The target is an Imm33-like domain-containing protein from Burkholderiales, possibly a single domain of it. Its site is a set of strands and neighbouring loops, where aromatic and aliphatic side chains lie among charged ones.

Target sequence: MSDDQKNICQRFGAEYMPPEASQKVGISLGSLENLPLHAVRLSPENGTSGWYIYGGEYSTDADFYQPLHVAHLVQRCPNIVPYLALPPGWRVLLAPNYEDVWFDGGLLKDVTEGM

Starting antibody Fv: VH: EVQLVESGGGLVQPGGSLRLSCAASGFDFSKFKMNWVRQAPGKGLEWVGEIGSKLYRYTTHYAESVKGRFTISRDDSKNSLYLQMNSLKTEDTAVYYCARDDGNGPRSVLPSPDDNPWGQGTTVTVSS VL: DIVMTQTPLSLSVTPGQPASISCKSSQSFRPIFGMMYFNWVLQKPGQSPQRLIYEVSNRASGVPDRFSGSGSGTDFTLKISRVEAEDVGVYYCMQNIRGTTFGQGTKLEIK

This is the structural model for those sequences.
Amino acid sequence: MSDDQKNICQRFGAEYMPPEASQKVGISLGSLENLPLHAVRLSPENGTSGWYIYGGEYSTDADFYQPLHVAHLVQRCPNIVPYLALPPGWRVLLAPNYEDVWFDGGLLKDVTEGM
Amino acid sequence: EVQLVESGGGLVQPGGSLRLSCAASGFDFSKFKMNWVRQAPGKGLEWVGEIGSKLYRYTTHYAESVKGRFTISRDDSKNSLYLQMNSLKTEDTAVYYCARDDGNGPRSVLPSPDDNPWGQGTTVTVSS
Amino acid sequence: DIVMTQTPLSLSVTPGQPASISCKSSQSFRPIFGMMYFNWVLQKPGQSPQRLIYEVSNRASGVPDRFSGSGSGTDFTLKISRVEAEDVGVYYCMQNIRGTTFGQGTKLEIK
């Protein structure tokens, strides 16, 4: 778990910045069976890890994301857990036999609008 | 260089059928969501529908005005996008464009300032 | 469905003068994902559409710096600081987050 997270950060040349298990992610639980799996890490706010996770296509619906503690991701979305120590500004896109992980500085700008 | 070339347009009577093709080159077609967009004479651009890449399991969506009559398909091995148009109406008369969707996806599909994601168009005329 | 509303629908501008086109969406774009694609497209007379501005404010190659895009949330603006004769055509705002929708178009003409 944490060794996998360190390996991912090393493989992509990213700083190791694990969230605390008690911090929250925004996750679209109803979309996780859709491909591909997306995760993006924004700057953490109080009580959040900065992670937002969904499957398939992005939605603008106000209730698209539900709060979930990081500790529960092992059971609810295990495939994303190795990537969780990537710092704010990183994106992850996963599907069978497909992995894309990259830094997007745009995620760290102009956060005055909500999710 | 990104190129999208539409073909298969022509004159057809109301109630008829027509199949449009779009040949893609200069980019990895299999990684992109693709769109059909049309423009009636003297009118604005109107989205017709989309088809996702293999990554998105080729999911399709259609404008309400064409739902049930039009079918979008693709063949990644031929770098080709298709639009099957059935039960054609006079209001379907338009220039039809295929367009690459530069939305979010794999890093290799992020927008480039050099790419023009629009084809040249093919004309469909539905009249009796 | 995301509805894009452009104003004005027509502009007649003296060369050298500024122009501004507004586009309002029925749903807020969330720039915090960096994946909220709002674009401007130009269709010159007799030509196919061409990308003008992508991701709100980035100019496509070959677009002069007198063109600028801005906006957030539901409100977006295209500005031309000094209109030139070659700028004539129809300008569309568009989004491609979920489906693709276009504004009605703004026809720019020279006085």

All structures and outcomes here come from computation, and none from experiment. Residues are numbered sequentially along each chain, without an antibody numbering scheme. Each mutant is built on and compared with the template, meaning the best design so far.

## Mutant 1: CDR-L1

Light-chain Phe33Leu scores below the template. The phenylalanine sits against target Val40, Tyr52, Tyr58 and Tyr65 and makes a backbone hydrogen bond to Arg91. With leucine, the model finds no reliable pose, which suggests that this version of the loop depends on the ring.

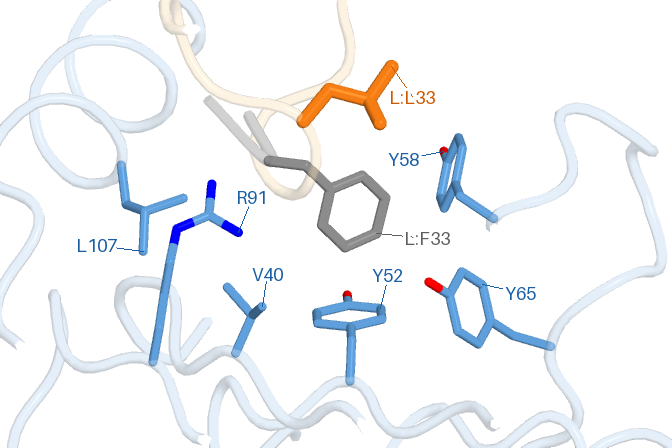
Light-chain Phe33Leu, with the old side chain gray, the new one orange, and target residues including Val40, Tyr52, Tyr58 and Tyr65 blue. In every panel, a dashed line is a polar contact in that particular model; the text goes by what most predictions agree on, which may be fewer bonds.

## Mutant 2: CDR-H2, H3 and L3

Heavy-chain Glu50Asp, Leu55Tyr and Pro106Ala with light-chain Ile97Met make a far poorer predicted binder. In the template, heavy-chain Leu55 and Pro106 cover target Pro36, Leu93 and Tyr98, heavy-chain Glu50 lies near the similarly charged target Glu57, and light-chain Ile97 meets target Tyr58. The mutant cannot be placed confidently. Disturbed hydrophobic packing is plausible, but no single mutation can be blamed.

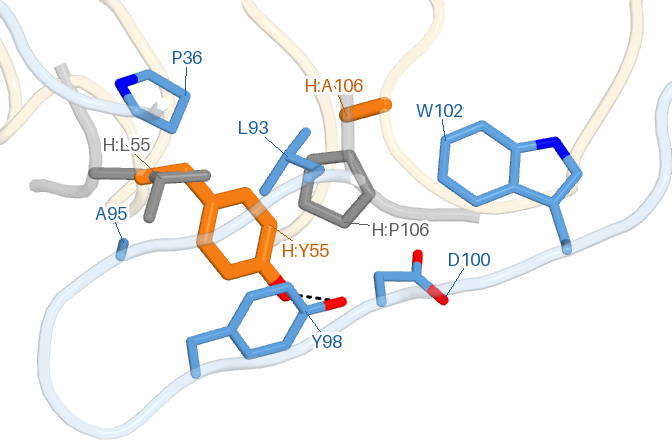
Heavy-chain Leu55Tyr and Pro106Ala near target Pro36, Leu93 and Tyr98.

## Mutant 3: the heavy-chain loops

With heavy-chain Lys33Ser, Tyr56His, Ser108Thr and Leu110Tyr, the Fv is much less likely to bind, by the model. Lys33 forms a salt bridge with target Glu57, and Tyr56 rests on target Pro36, Gly56 and Glu57, while the other two positions only graze the surface. No dependable pose emerges, perhaps because the charge and the larger ring go together.

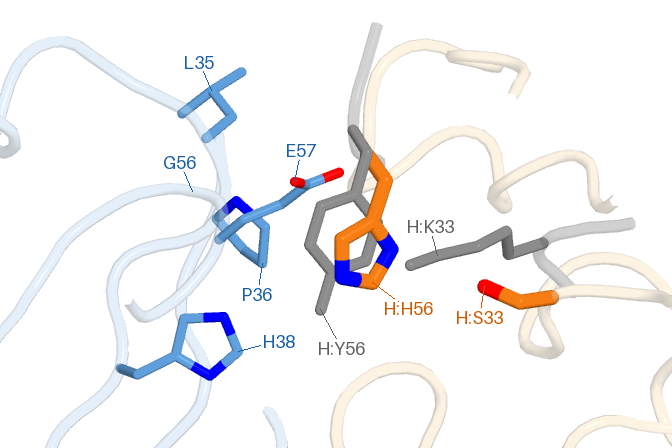
Heavy-chain Tyr56His and Lys33Ser beside target Pro36, Gly56 and Glu57.

## Mutant 4: CDR-H2

Heavy-chain Arg57Trp gives a poorer predicted binder. Arginine lies against target Leu35, and the mutant's placement is uncertain. A rigid indole may fit this spot less easily than a flexible side chain.

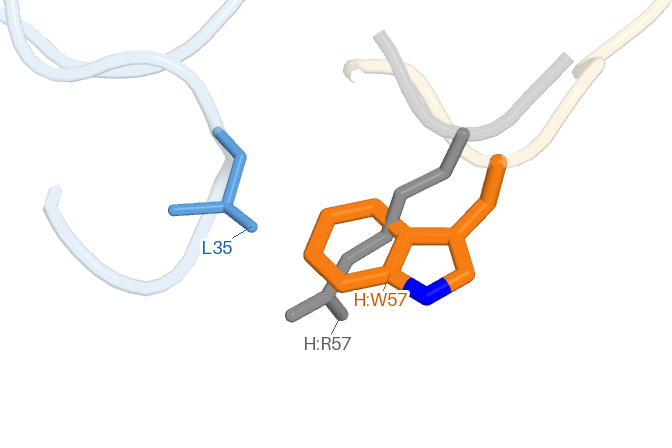
Heavy-chain Arg57Trp, overlaid on the template's pose, next to target Leu35.

## Mutant 5: CDR-L1 and L3

Light-chain Phe33Leu, Gly34Ala, Met36Arg and Asn96Ser together score above the template and are carried forward. Where Met36 has no steady contact, Arg36 forms a salt bridge with target Asp104, despite approaching target Arg91. Leu33 meets target Tyr54, Tyr58 and Met115, Ala34 leans on target Tyr58, and position 96 still has no steady partner. Elsewhere, heavy-chain Leu55 gains target Leu93, while light-chain Arg30 leaves target Met115.

Phe33Leu alone scores below the starting design, so its effect appears to be altered or outweighed by the accompanying mutations.

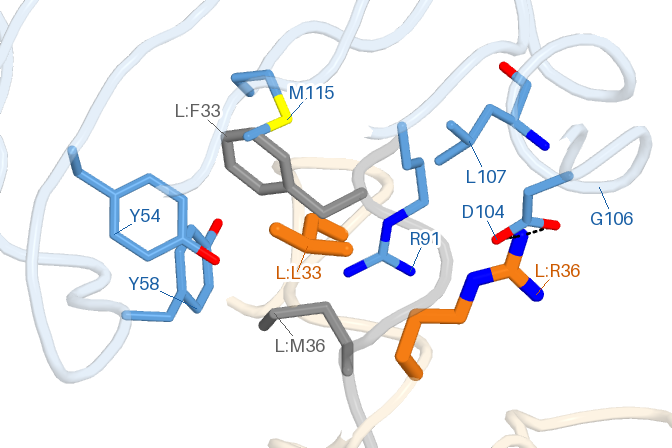
Light-chain Phe33Leu and Met36Arg with target Tyr54, Tyr58, Arg91 and Asp104.

## Mutant 6: CDR-L1

The light-chain reversion Arg36Met scores far below the template. Methionine cannot form the salt bridge to target Asp104, and the pose becomes unreliable. This isolates the arginine as important here, and suggests that its ion pair outweighs any repulsion from target Arg91.

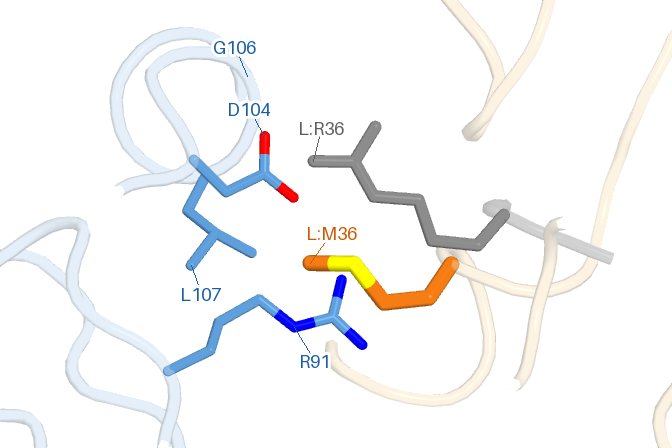
Light-chain Arg36Met near target Arg91 and Asp104.

## Mutant 7: CDR-H2, H3 and L3

Combining heavy-chain Leu55Ile, Tyr56Ile and Arg107Met with light-chain Arg98Ala makes binding much less likely, by the model. Salt bridges from heavy-chain Arg107 to target Asp100 and from light-chain Arg98 to target Asp61 become impossible. Beta-branched isoleucines also replace the residues around target Pro36. Without a trustworthy pose, these possible costs cannot be separated.

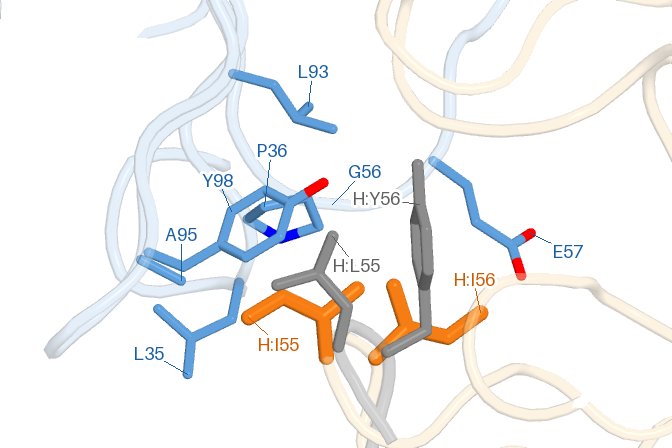
Heavy-chain Leu55Ile and Tyr56Ile, overlaid on the template's pose, near target Pro36, Glu57, Leu93 and Tyr98.

## Mutant 8: CDR-L1 and L3

Light-chain Ile32Pro, Ile97Val and Arg98Lys yield a better predicted binder, which becomes the template. Ile32 contacts target Leu42 and Leu107, whereas Pro32 nestles among target Val40, Leu42, Tyr52, Tyr58 and Tyr65. Proline often packs well against aromatic rings and restricts the backbone, which may explain why light-chain Arg30 and Leu33 gain backbone hydrogen bonds to target Tyr58.

In CDR-L3, Val97 turns a glancing contact into packing on target Tyr58, Ser59 and Thr60, although Lys98 lacks the salt bridge to target Asp61 in this model.

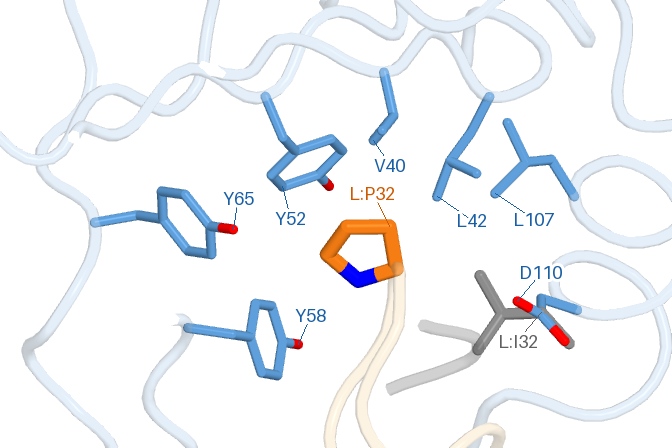
Light-chain Ile32Pro among target Val40, Leu42, Tyr52, Tyr58 and Tyr65.

## Mutant 9: CDR-L1

Light-chain Pro32Phe is less likely to bind, by the model. Phenylalanine contacts target Leu42, Leu107 and Asp110, giving up the tyrosine cluster. Light-chain Arg30 loses its hold on target Tyr58 and Ala62, and light-chain Leu33 leaves target Tyr54. The compact proline seems both to fit the cluster and to position its neighbours.

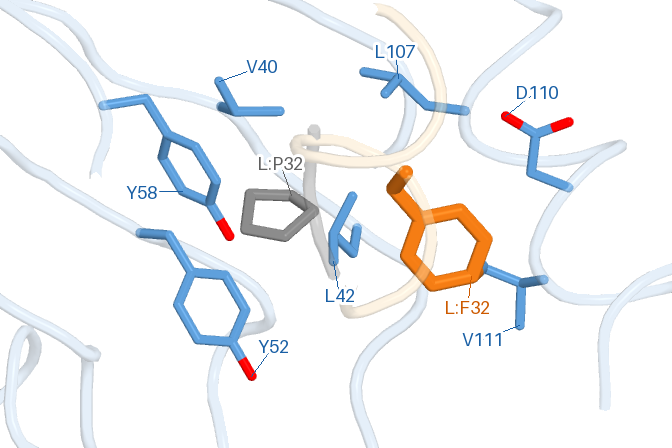
Light-chain Pro32Phe with target Leu42, Tyr58, Leu107 and Asp110.

## Mutant 10: CDR-H3, L1 and L3

Heavy-chain Gly105Arg plus light-chain Arg30Asn and Val97Leu scores far below the template. The new heavy-chain arginine finds no steady partner. On the light chain, Leu97 keeps target Tyr58 and Thr60, but positions 30, 33 and 34 lose their backbone hydrogen bonds to that tyrosine, and Pro32 slips off it. This loosening of CDR-L1 is a likely cause.

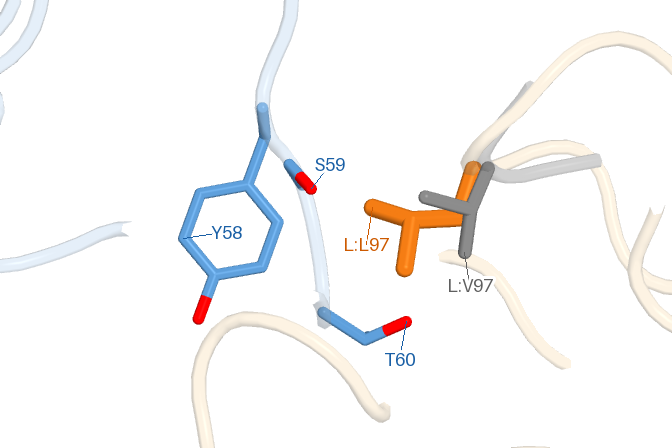
Light-chain Val97Leu beside target Tyr58, Ser59 and Thr60.

## Mutant 11: CDR-H2 and L1

Heavy-chain Leu55Phe with light-chain Pro31Phe and Ala34Met is a much poorer predicted binder. Each larger side chain finds contacts: heavy-chain Phe55 trades target Leu93 for Ala95, light-chain Phe31 covers target Tyr58 and Tyr65, and light-chain Met34 reaches target Thr60. However, light-chain positions 30 and 34 lose backbone hydrogen bonds to target Tyr58, and light-chain Pro32 leaves target Val40 and Tyr58. The bulk probably displaces the loop.

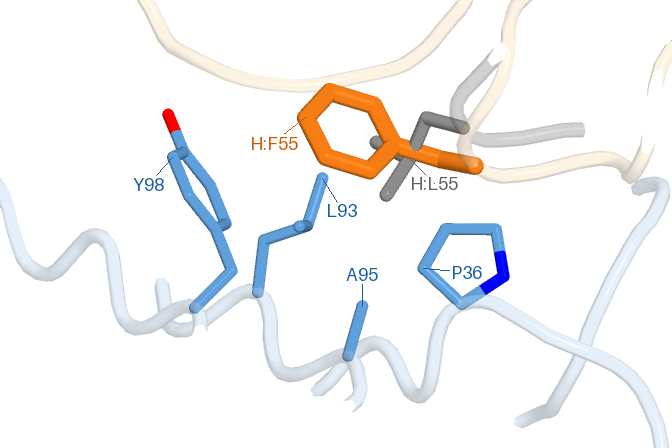
Heavy-chain Leu55Phe with target Pro36, Leu93, Ala95 and Tyr98.

## Mutant 12: CDR-H2

Heavy-chain Leu55Trp, Tyr56Ser and Arg57Val leave the Fv far less likely to bind, by the model. Tryptophan extends the packing to target Leu35 and Ala95, but serine gives up target Pro36, Gly56 and Glu57, and valine has no lasting contact. CDR-L1 also loosens around target Tyr58. The gains, including a salt bridge from heavy-chain Lys33 to target Glu57, apparently cannot compensate.

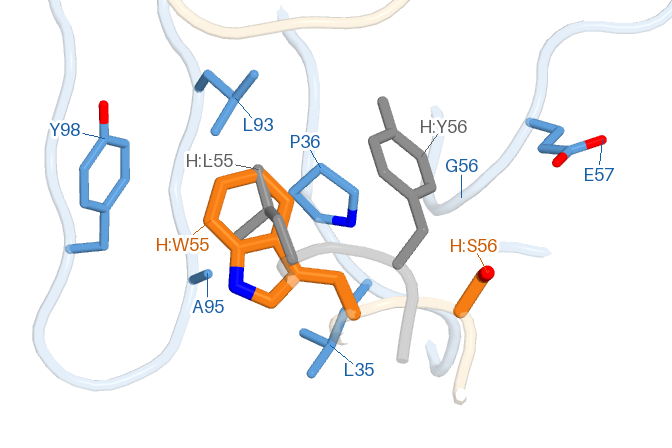
Heavy-chain Leu55Trp and Tyr56Ser near target Leu35, Pro36, Glu57 and Tyr98.

## Mutant 13: CDR-H3 and L1

The mutant carrying heavy-chain Gly105Lys and Arg107Lys and light-chain Arg36Thr scores below the template. Heavy-chain Lys105 only brushes target Trp102, and heavy-chain Lys107 keeps that ring but loses the bonds to target Asp100. Light-chain Thr36 gives up the salt bridge to target Asp104, which now lies near light-chain Glu55. Leaving these aspartates unpaired probably contributes, as may reduced contact with target Tyr58.

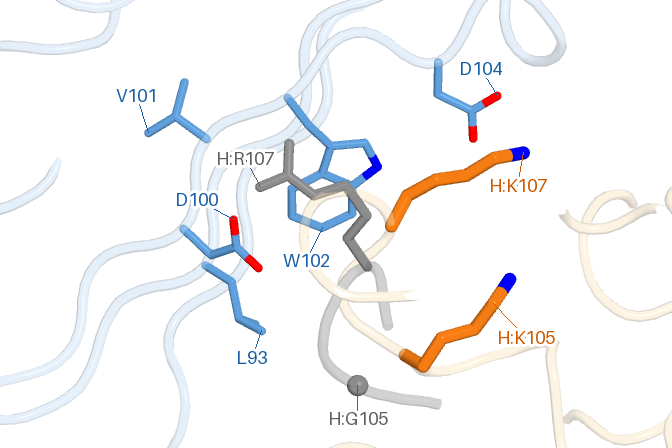
Heavy-chain Arg107Lys and Gly105Lys near target Asp100, Trp102 and Asp104.

## Mutant 14: CDR-H2 and L1

Heavy-chain Leu55Tyr with light-chain Phe29Leu and Leu33Ile produces a far poorer predicted binder. In the template, light-chain Phe29 hardly reaches the target, whereas light-chain Leu33 contacts target Val40, Tyr54, Tyr58 and Arg91. Branching beside the backbone might disturb that fit, or the new tyrosine might crowd target Pro36, but there is no credible pose to tell.

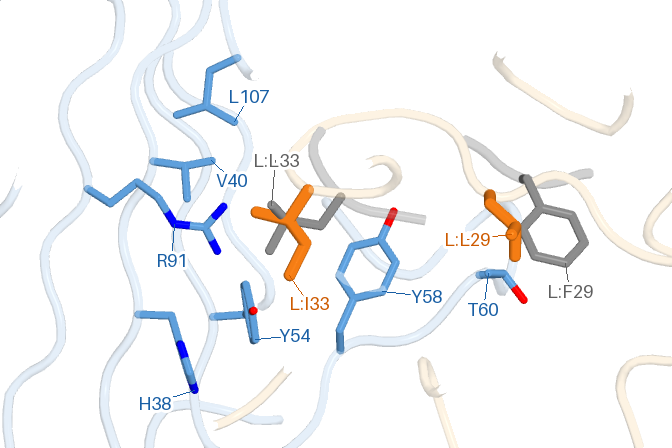
Light-chain Leu33Ile and Phe29Leu with target Val40, Tyr54, Tyr58 and Thr60.

## Mutant 15: CDR-H3 and L1

With heavy-chain Arg107Ser, Leu110Gln and Asn116Asp and light-chain Pro31Gly, the Fv is more likely to bind, by the model, and becomes the template. Heavy-chain Ser107 replaces the salt bridge to target Asp100 with a hydrogen bond, keeping the backbone bond and the packing on target Trp102. A positive charge therefore seems dispensable here.

Heavy-chain Gln110 hydrogen-bonds to target Arg91 and rests on Trp102, residues that leucine only skims. Heavy-chain Asp116 and light-chain Gly31 make little or no contact, and some packing on target Leu93 and Tyr58 is lost. The polar contacts may explain the gain, though none is tested alone.

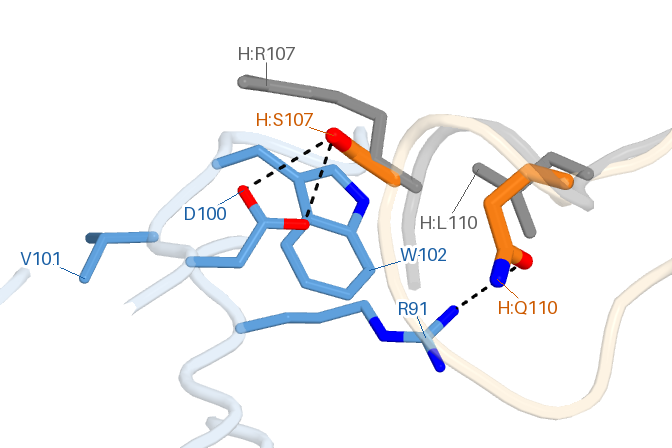
Heavy-chain Arg107Ser and Leu110Gln with target Arg91, Asp100 and Trp102.

## Mutant 16: CDR-L1

Light-chain Met35Asp scores above the template and is kept. Neither side chain touches the target steadily, so direct contacts do not explain the result. Light-chain Arg30 gains packing on target Thr60 and a hydrogen bond to its backbone, hinting at an indirect effect on the loop.

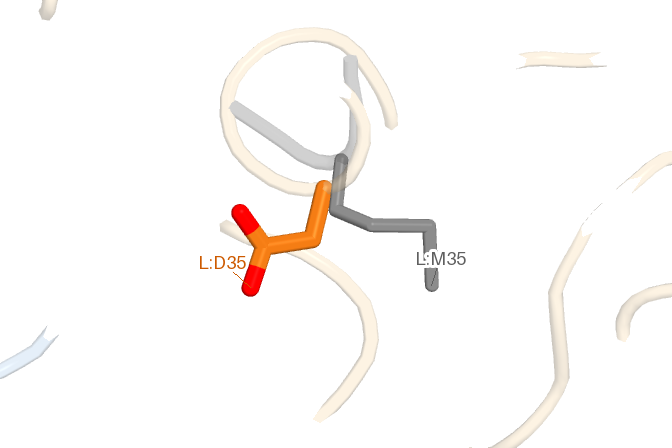
Light-chain Met35Asp, with no target residue close enough to draw.

## Mutant 17: CDR-H3 and L1

Heavy-chain Gln110Glu with light-chain Arg30Leu and Arg36Ser makes a much poorer predicted binder. Light-chain Leu30 keeps target Tyr58 and Ala62 but loses Thr60. Light-chain Ser36 drops the salt bridge to target Asp104, while heavy-chain Glu110, replacing a glutamine by now only loosely engaged, brings negative charge near that aspartate. This probably outweighs new polar contacts from heavy-chain Lys31 and Asn104.

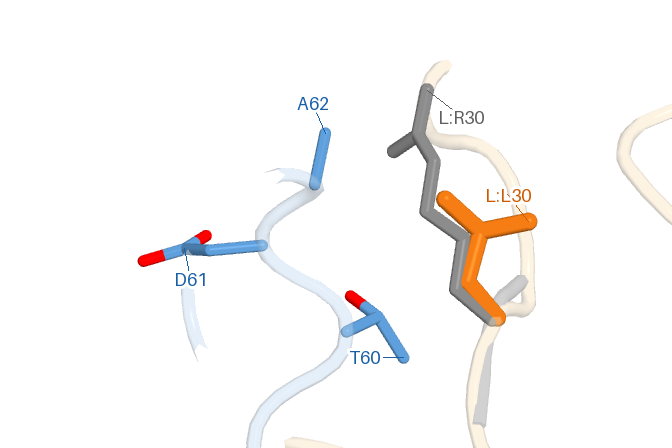
Light-chain Arg30Leu beside target Thr60, Asp61 and Ala62.

## What the predictions favor

The best design is mutant 16, a far better predicted binder than the start, with a confidently modelled interface. It accumulates the mutations of mutants 5, 8, 15 and 16.

Final sequence: VH: EVQLVESGGGLVQPGGSLRLSCAASGFDFSKFKMNWVRQAPGKGLEWVGEIGSKLYRYTTHYAESVKGRFTISRDDSKNSLYLQMNSLKTEDTAVYYCARDDGNGPSSVQPSPDDDPWGQGTTVTVSS VL: DIVMTQTPLSLSVTPGQPASISCKSSQSFRGPLADRYFNWVLQKPGQSPQRLIYEVSNRASGVPDRFSGSGSGTDFTLKISRVEAEDVGVYYCMQSVKGTTFGQGTKLEIK

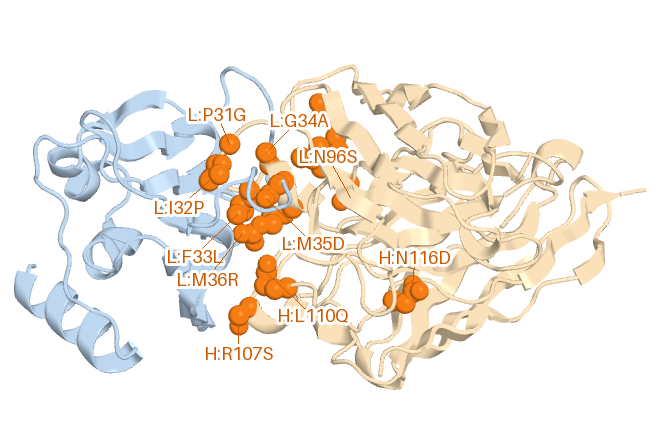
The final complex, with the target pale blue, the binder pale orange, and side chains that differ from the start as orange spheres.

The predictions favor a CDR-L1 whose backbone can hydrogen-bond to target Tyr58. That goes with a compact light-chain Pro32 in the tyrosine cluster, an aliphatic Leu33 beside it, and small residues at 31 and 34. Light-chain Arg30 and Val97 hold the target loop around Thr60.

The target's aspartates are best given partners. The clearest case is light-chain Arg36 at target Asp104. A small hydrogen-bond donor, heavy-chain Ser107, suffices at target Asp100, and light-chain Lys98 pairs with target Asp61 in the final model. Around target Pro36, the favored pair remains an aliphatic heavy-chain Leu55 and an aromatic Tyr56, although their replacements appear only in combinations.

The predictions argue against bulky residues at light-chain 31, 32 and 34, aromatics at heavy-chain 55, tryptophan at heavy-chain 57, and removing the positive charge or adding an acid near target Asp104. Extra side-chain packing does not appear to repay the loss of backbone hydrogen bonds to target Tyr58.